User: The target is a response regulator from Prosthecochloris.

Target sequence: MKILVIDDDDAVLNYIREILRHDGFNVLTTDNGSTAFEKLARNCDVTAVITDIIMPEEEGIEIIKKIKSEHPHIKIVAISGGGKMSPQSYLQLAYAVGADATLRKPFGHKELLNTLQNL

Starting binder: MKNMSPEEVERIAEGFKKKGKEAGFSKEDQELLREVAAAMGSGDKAEYKKLQEKLDKMPLKNLKAALKVLRNQ

Expert: All structures and binding outcomes here are computer predictions, not measurements.

User: Does the binder swap K68R sacrifice binding strength?

Expert: No, predicted strength improves, making this the incumbent, the best design so far. In the binder's fourth helix, Lys68 has no steady contact, whereas Arg68 forms a salt bridge with target Glu58. Arginine's longer reach and broad charged tip probably help, even as backbone hydrogen bonds to target Lys65 and Tyr90 disappear.

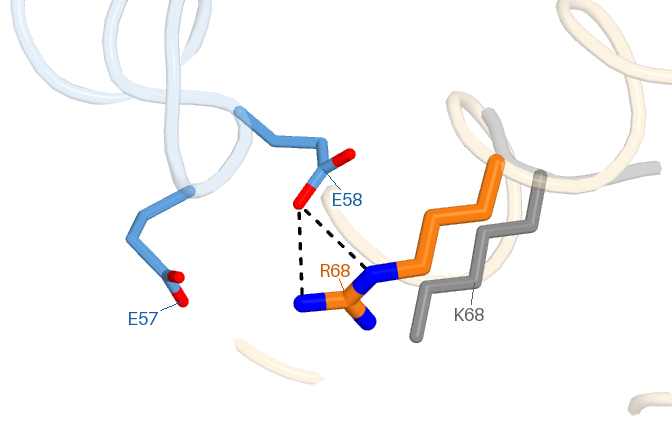
K68R near target Glu57 and Glu58, with the old side chain gray, the new orange and target residues blue. Dashes in these pictures mark polar contacts in a single prediction; a bond that most other predictions lack is treated as absent in the text.

User: Do M40N and L55F leave the target bound more firmly than the incumbent does?

Expert: No, far less firmly in the prediction, so both are dropped. Met40, in helix two, lies against target Ser89 and Gln92, and Leu55, in helix three, against Ala96. The variant has no reliable placement. Short, polar asparagine may lose packing, or phenylalanine may crowd the site.

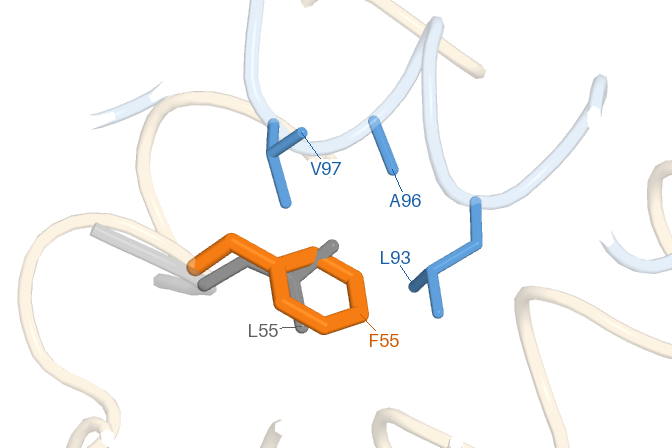
L55F beside target Leu93, Ala96 and Val97.

User: Comment on whether E8I with R71G favours or disfavours binding.

Expert: It does neither in the model, and the incumbent stays. In helix one, Ile8 only grazes target Ser86, which Glu8 hydrogen-bonds. In helix four, Gly71 trades arginine's Glu58 salt bridge and packing on target Ile54 and Tyr90 for a backbone hydrogen bond to Tyr90. Both original side chains seem dispensable, unless the effects cancel.

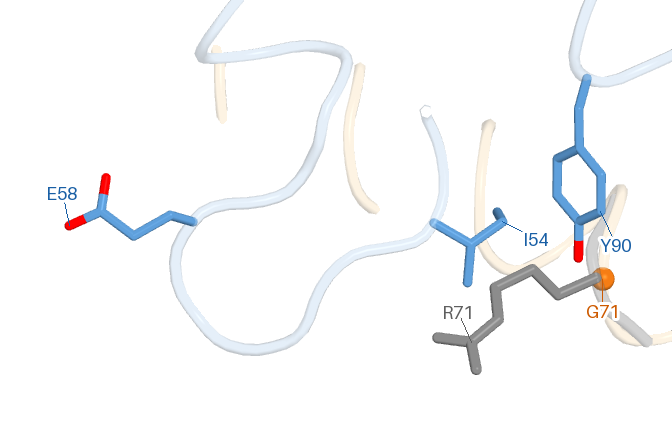
R71G beside target Ile54, Glu58 and Tyr90.

User: Does I12Y strengthen binding?

Expert: No, predicted binding gets much weaker, and the swap is discarded. Ile12, in helix one, just brushes target Ser89, and with tyrosine no dependable arrangement emerges. So light a contact explains little, though the ring may not fit.

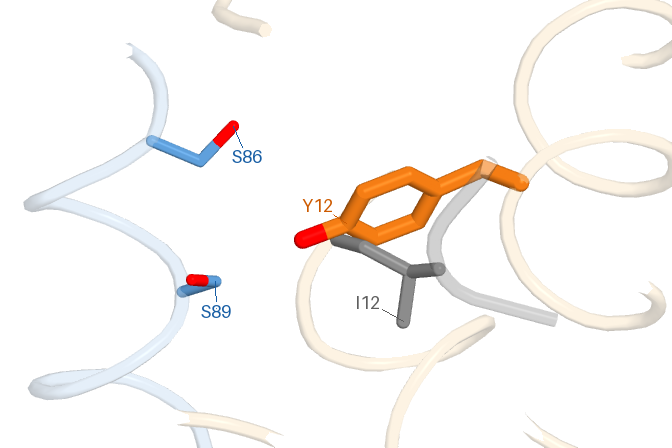
I12Y laid onto the earlier design's pose, near target Ser86 and Ser89.

User: Do M1F and K2P sacrifice binding strength?

Expert: No, computed strength improves, and both join the incumbent. In the binder's opening loop, Phe1 keeps methionine's contacts with target Gln92 and Tyr95. Pro2 rests against target Gln88, which Lys2 only skims. Binder Met4 also reaches Gln88, and Leu55 regains its backbone hydrogen bond to target Lys65. A flat ring and a stiffer loop could each help.

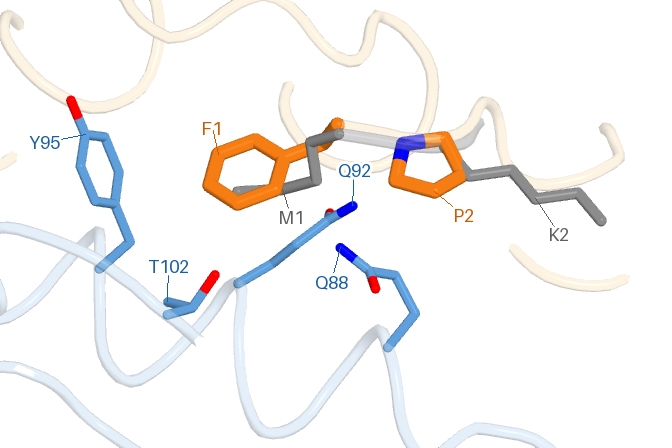
M1F and K2P with target Gln88, Gln92, Tyr95 and Thr102.

User: I'm curious whether R68K with R71N holds the target more firmly.

Expert: No, less firmly as modelled, so the incumbent stands. Lys68 still touches target Glu58 and Asn71 hydrogen-bonds to target Tyr90, but both arginines' salt bridges to Glu58 vanish. The first and third steps suggest position 68 matters more, though this pair cannot show it.

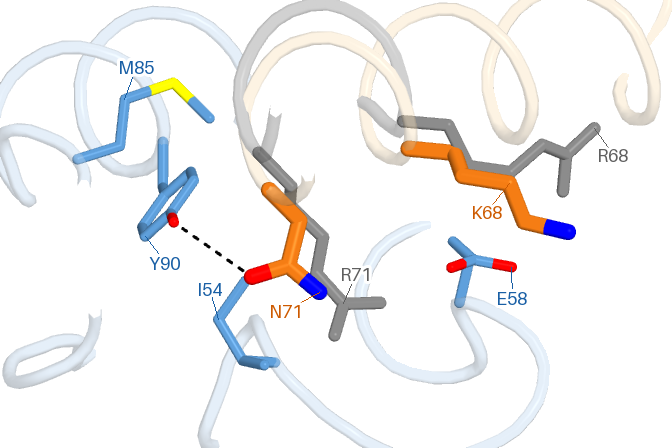
R68K and R71N with target Ile54, Glu58, Met85 and Tyr90.

User: Does R11L with L67K favour or disfavour binding?

Expert: It strongly disfavours predicted binding, and neither is kept. Arg11, in helix one, hardly meets target Met85, while Leu67, in helix four, nestles among target Ile53, Glu58, Ile61, Tyr90 and Leu93. The variant's position is uncertain. Putting a charge into that largely hydrophobic pocket is the likelier cause.

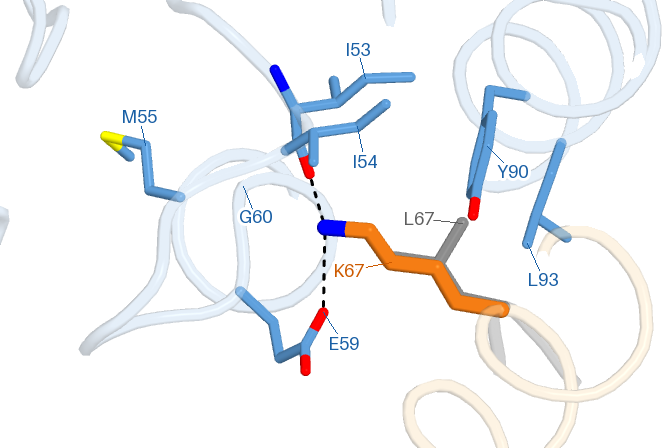
L67K among target Ile53, Ile54, Tyr90 and Leu93.

User: Does M4L strengthen binding?

Expert: Yes, it strengthens computed binding and enters the incumbent. Leu4, in the opening loop, packs against target Gln88 and Ser89 as methionine does, and binder Pro2 gains a backbone hydrogen bond to target Gln92. The less flexible side chain may settle the loop.

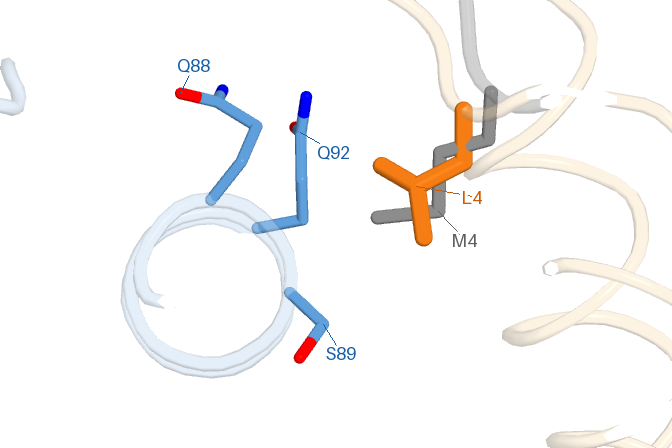
M4L beside target Gln88, Ser89 and Gln92.

User: Do M40T and Q52Y sacrifice binding strength?

Expert: Yes, a great deal in the prediction, so both are rejected. Met40 covers target Ser89, Gln92 and Leu93, while Gln52, in helix three, touches target Ala96 and hydrogen-bonds to the Tyr95 backbone. No convincing complex remains. Threonine may be too short, or tyrosine too bulky to replace that bond.

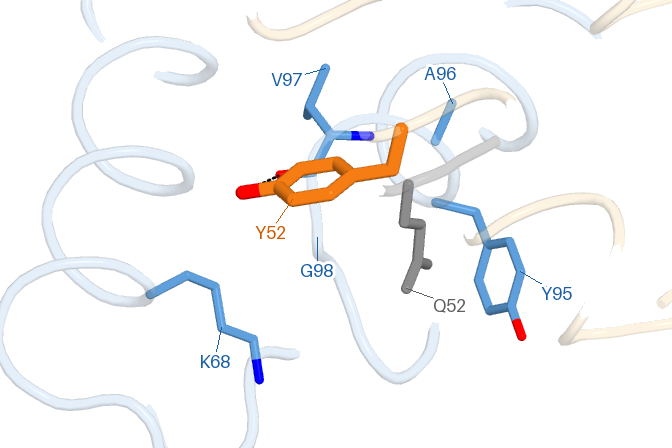
Q52Y near target Tyr95, Ala96, Val97 and Gly98.

User: Would K45D with L67I leave the target bound more firmly?

Expert: No, far less firmly in the model, and the incumbent holds. Asp45, in helix three, keeps lysine's contact with target Tyr95. Ile67 retains target Glu58, Ile61 and Leu93 but loses Ile53 and Tyr90, and binder Pro2 and Met40 also shed contacts. The pocket may need leucine's shape, though the charge reversal at 45 could contribute.

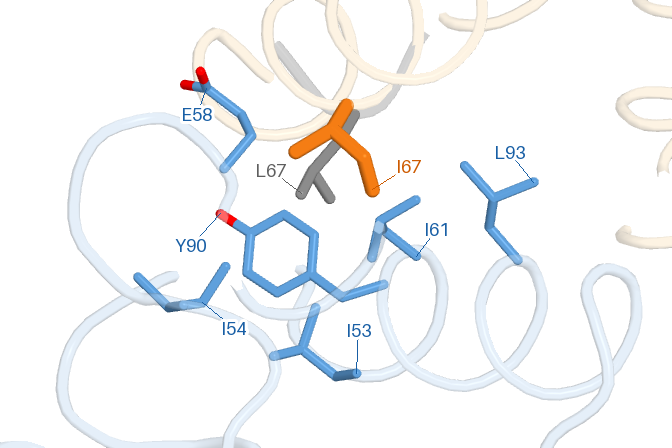
L67I among target Ile53, Ile61, Tyr90 and Leu93.

User: Comment on whether F1Y with L55H favours or disfavours binding.

Expert: It sharply disfavours modelled binding, and both are set aside. Phe1 lies on target Gln92 and Tyr95, and Leu55 on Ala96, but the variant cannot be placed reliably. Each swap adds polarity at a packing contact, and either could be responsible.

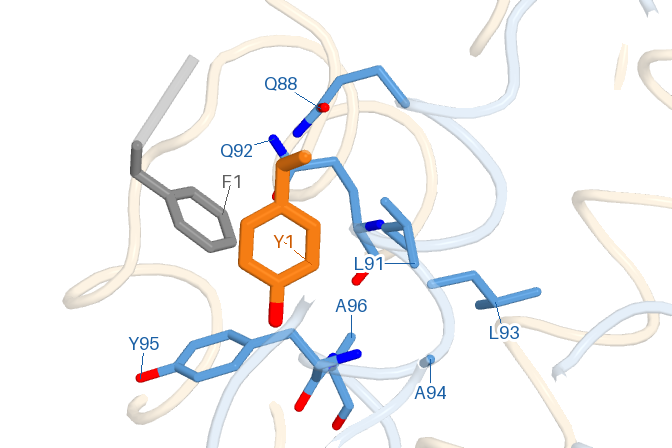
F1Y laid onto the earlier design's pose, near target Gln88, Leu91, Gln92 and Tyr95.

User: Do L4S and L67H strengthen binding?

Expert: No, predicted binding is far weaker, so both leucines stay. No trustworthy pose emerges. Serine offers less surface to target Gln88 and Ser89, and histidine brings a polar ring to the pocket around target Ile61 and Tyr90. Either might undo the fit.

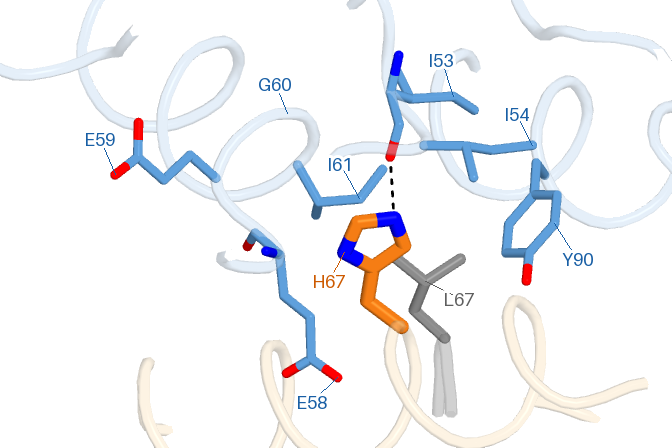
L67H among target Ile53, Ile54, Ile61 and Tyr90.

User: Does L63D sacrifice binding strength?

Expert: Yes, computed strength falls steeply, and the incumbent remains. Leu63, in helix four, sits against target Ile61, Lys65 and Val97, while the aspartate variant has no clear placement. Despite that nearby lysine, the site apparently wants hydrophobic packing, and burying a carboxylate is costly.

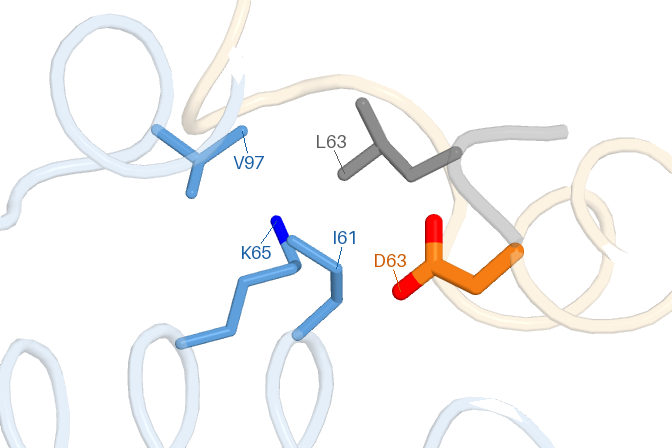
L63D laid onto the earlier design's pose, beside target Ile61, Lys65 and Val97.

User: Do L4E and L70A leave the target bound more firmly?

Expert: No, far less firmly by prediction, and neither carries forward. Leu70, in helix four, covers target Ser89, Tyr90 and Leu93, and the variant's docking is doubtful. Alanine could leave a gap there, while Glu4 puts a charge where leucine meets target Gln88 and Ser89.

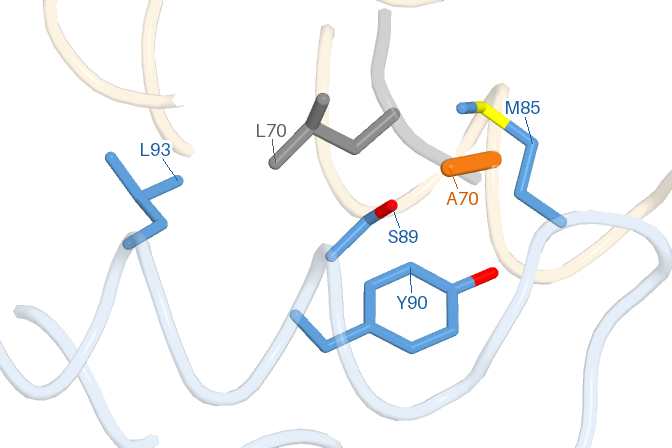
L70A near target Met85, Ser89, Tyr90 and Leu93.

User: Does K45N with L63M favour or disfavour binding?

Expert: It heavily disfavours computed binding, so the incumbent is unchanged. Asn45 still touches target Tyr95. Met63 keeps target Val97 but exchanges Ile61 and Lys65 for Leu93. Binder Phe1 gains target Thr102, while Pro2 loses its hydrogen bond. Methionine may fit poorly, though losing Lys45 could also matter.

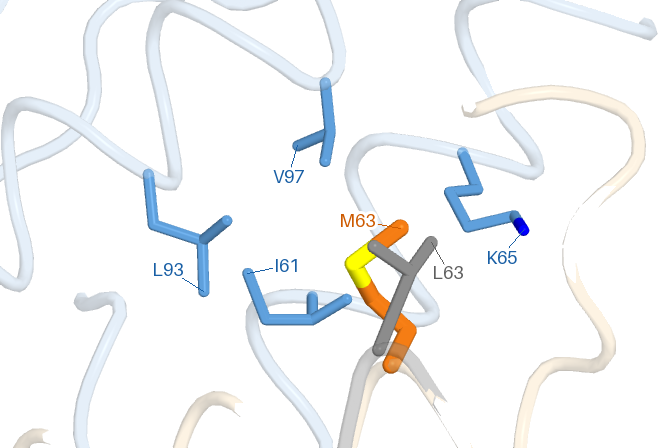
L63M among target Ile61, Lys65, Leu93 and Val97.

User: Do Y48L and R71M strengthen binding?

Expert: Yes, predicted binding strengthens, giving a new incumbent. Leu48, in helix three, loses tyrosine's hydrogen bond to target Gln92 but still contacts Gln92, Tyr95 and Ala96. Met71 gives up the Glu58 salt bridge while staying on target Ile54 and Tyr90. The opening loop shifts its contacts toward target Gln88 and Leu91. Nonpolar packing seems sufficient at both positions, though neither swap earns the credit alone.

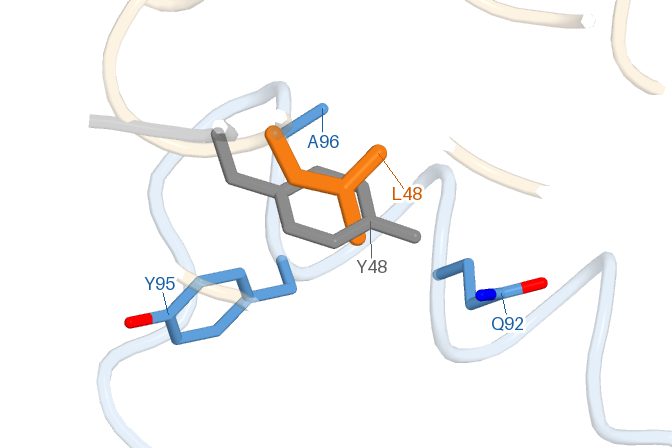
Y48L beside target Gln92, Tyr95 and Ala96.

User: Do D56Q and L60V sacrifice binding strength?

Expert: No, modelled strength improves, and both are kept. Gln56, in helix three, retains aspartate's backbone hydrogen bond to target Lys65, packs against target Lys65 and Lys68, and hydrogen-bonds to the Val97 backbone. Val60, in helix four, keeps leucine's contact with target Glu62 and adds Lys65. Glutamine's reach and hydrogen-donating amide may help, as may the smaller valine.

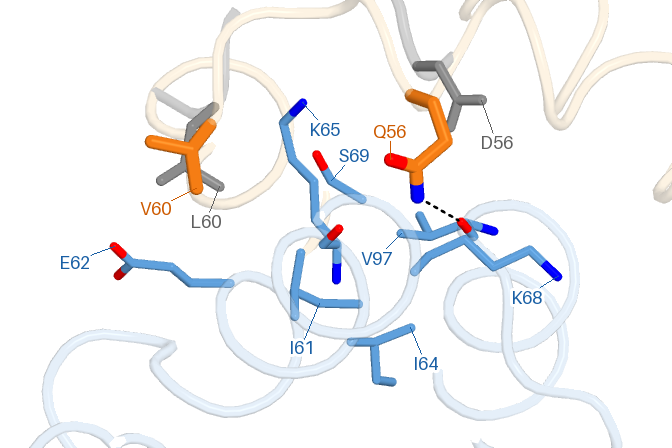
D56Q and L60V near target Glu62, Lys65, Lys68 and Val97.

User: Which design is best overall?

Expert: That incumbent, which carries M1F, K2P, M4L, Y48L, D56Q, L60V, K68R and R71M. It has a confidently modelled interface and is predicted to bind far better than the start.

Final binder: FPNLSPEEVERIAEGFKKKGKEAGFSKEDQELLREVAAAMGSGDKAELKKLQEKLQKMPVKNLKAALRVLMNQ

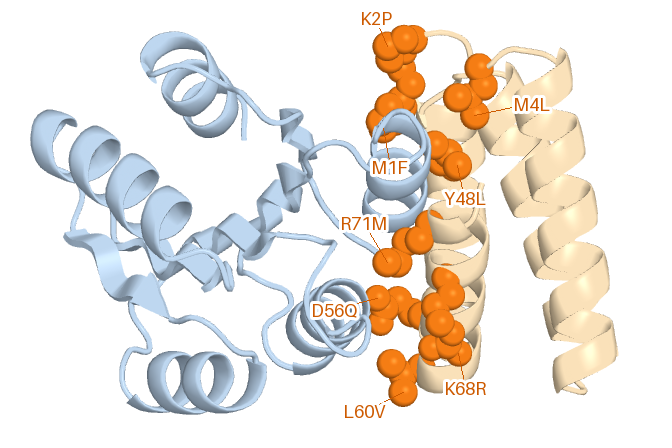
The whole final complex, with the target pale blue, the binder pale orange and side chains differing from the start as orange spheres.

User: What does this target want from a binder?

Expert: The predictions favour a leucine-rich core, with binder Leu63, Leu67 and Leu70 covering the target's Ile53, Ile61, Tyr90, Leu93 and Val97. Along the target helix from Gln88 to Ala96, they favour nonpolar side chains, as in binder Phe1, Pro2, Leu4, Met40, Leu48 and Leu55.

Around that core, they favour binder Arg68 and Lys64 pairing with target Glu58 and Glu62, and Gln52 and Gln56 hydrogen-bonding to the target backbone. Position 71 needs no charge, and methionine is accommodated there.

They argue against aspartate at binder position 63 and tyrosine at 12. Less certainly, since the swaps come in pairs, they discourage polar residues at 4, 40 and 67, rings at 52 and 55, shrinking Leu70, replacing Lys45, and even hydrophobic substitutes for Leu63 or Leu67.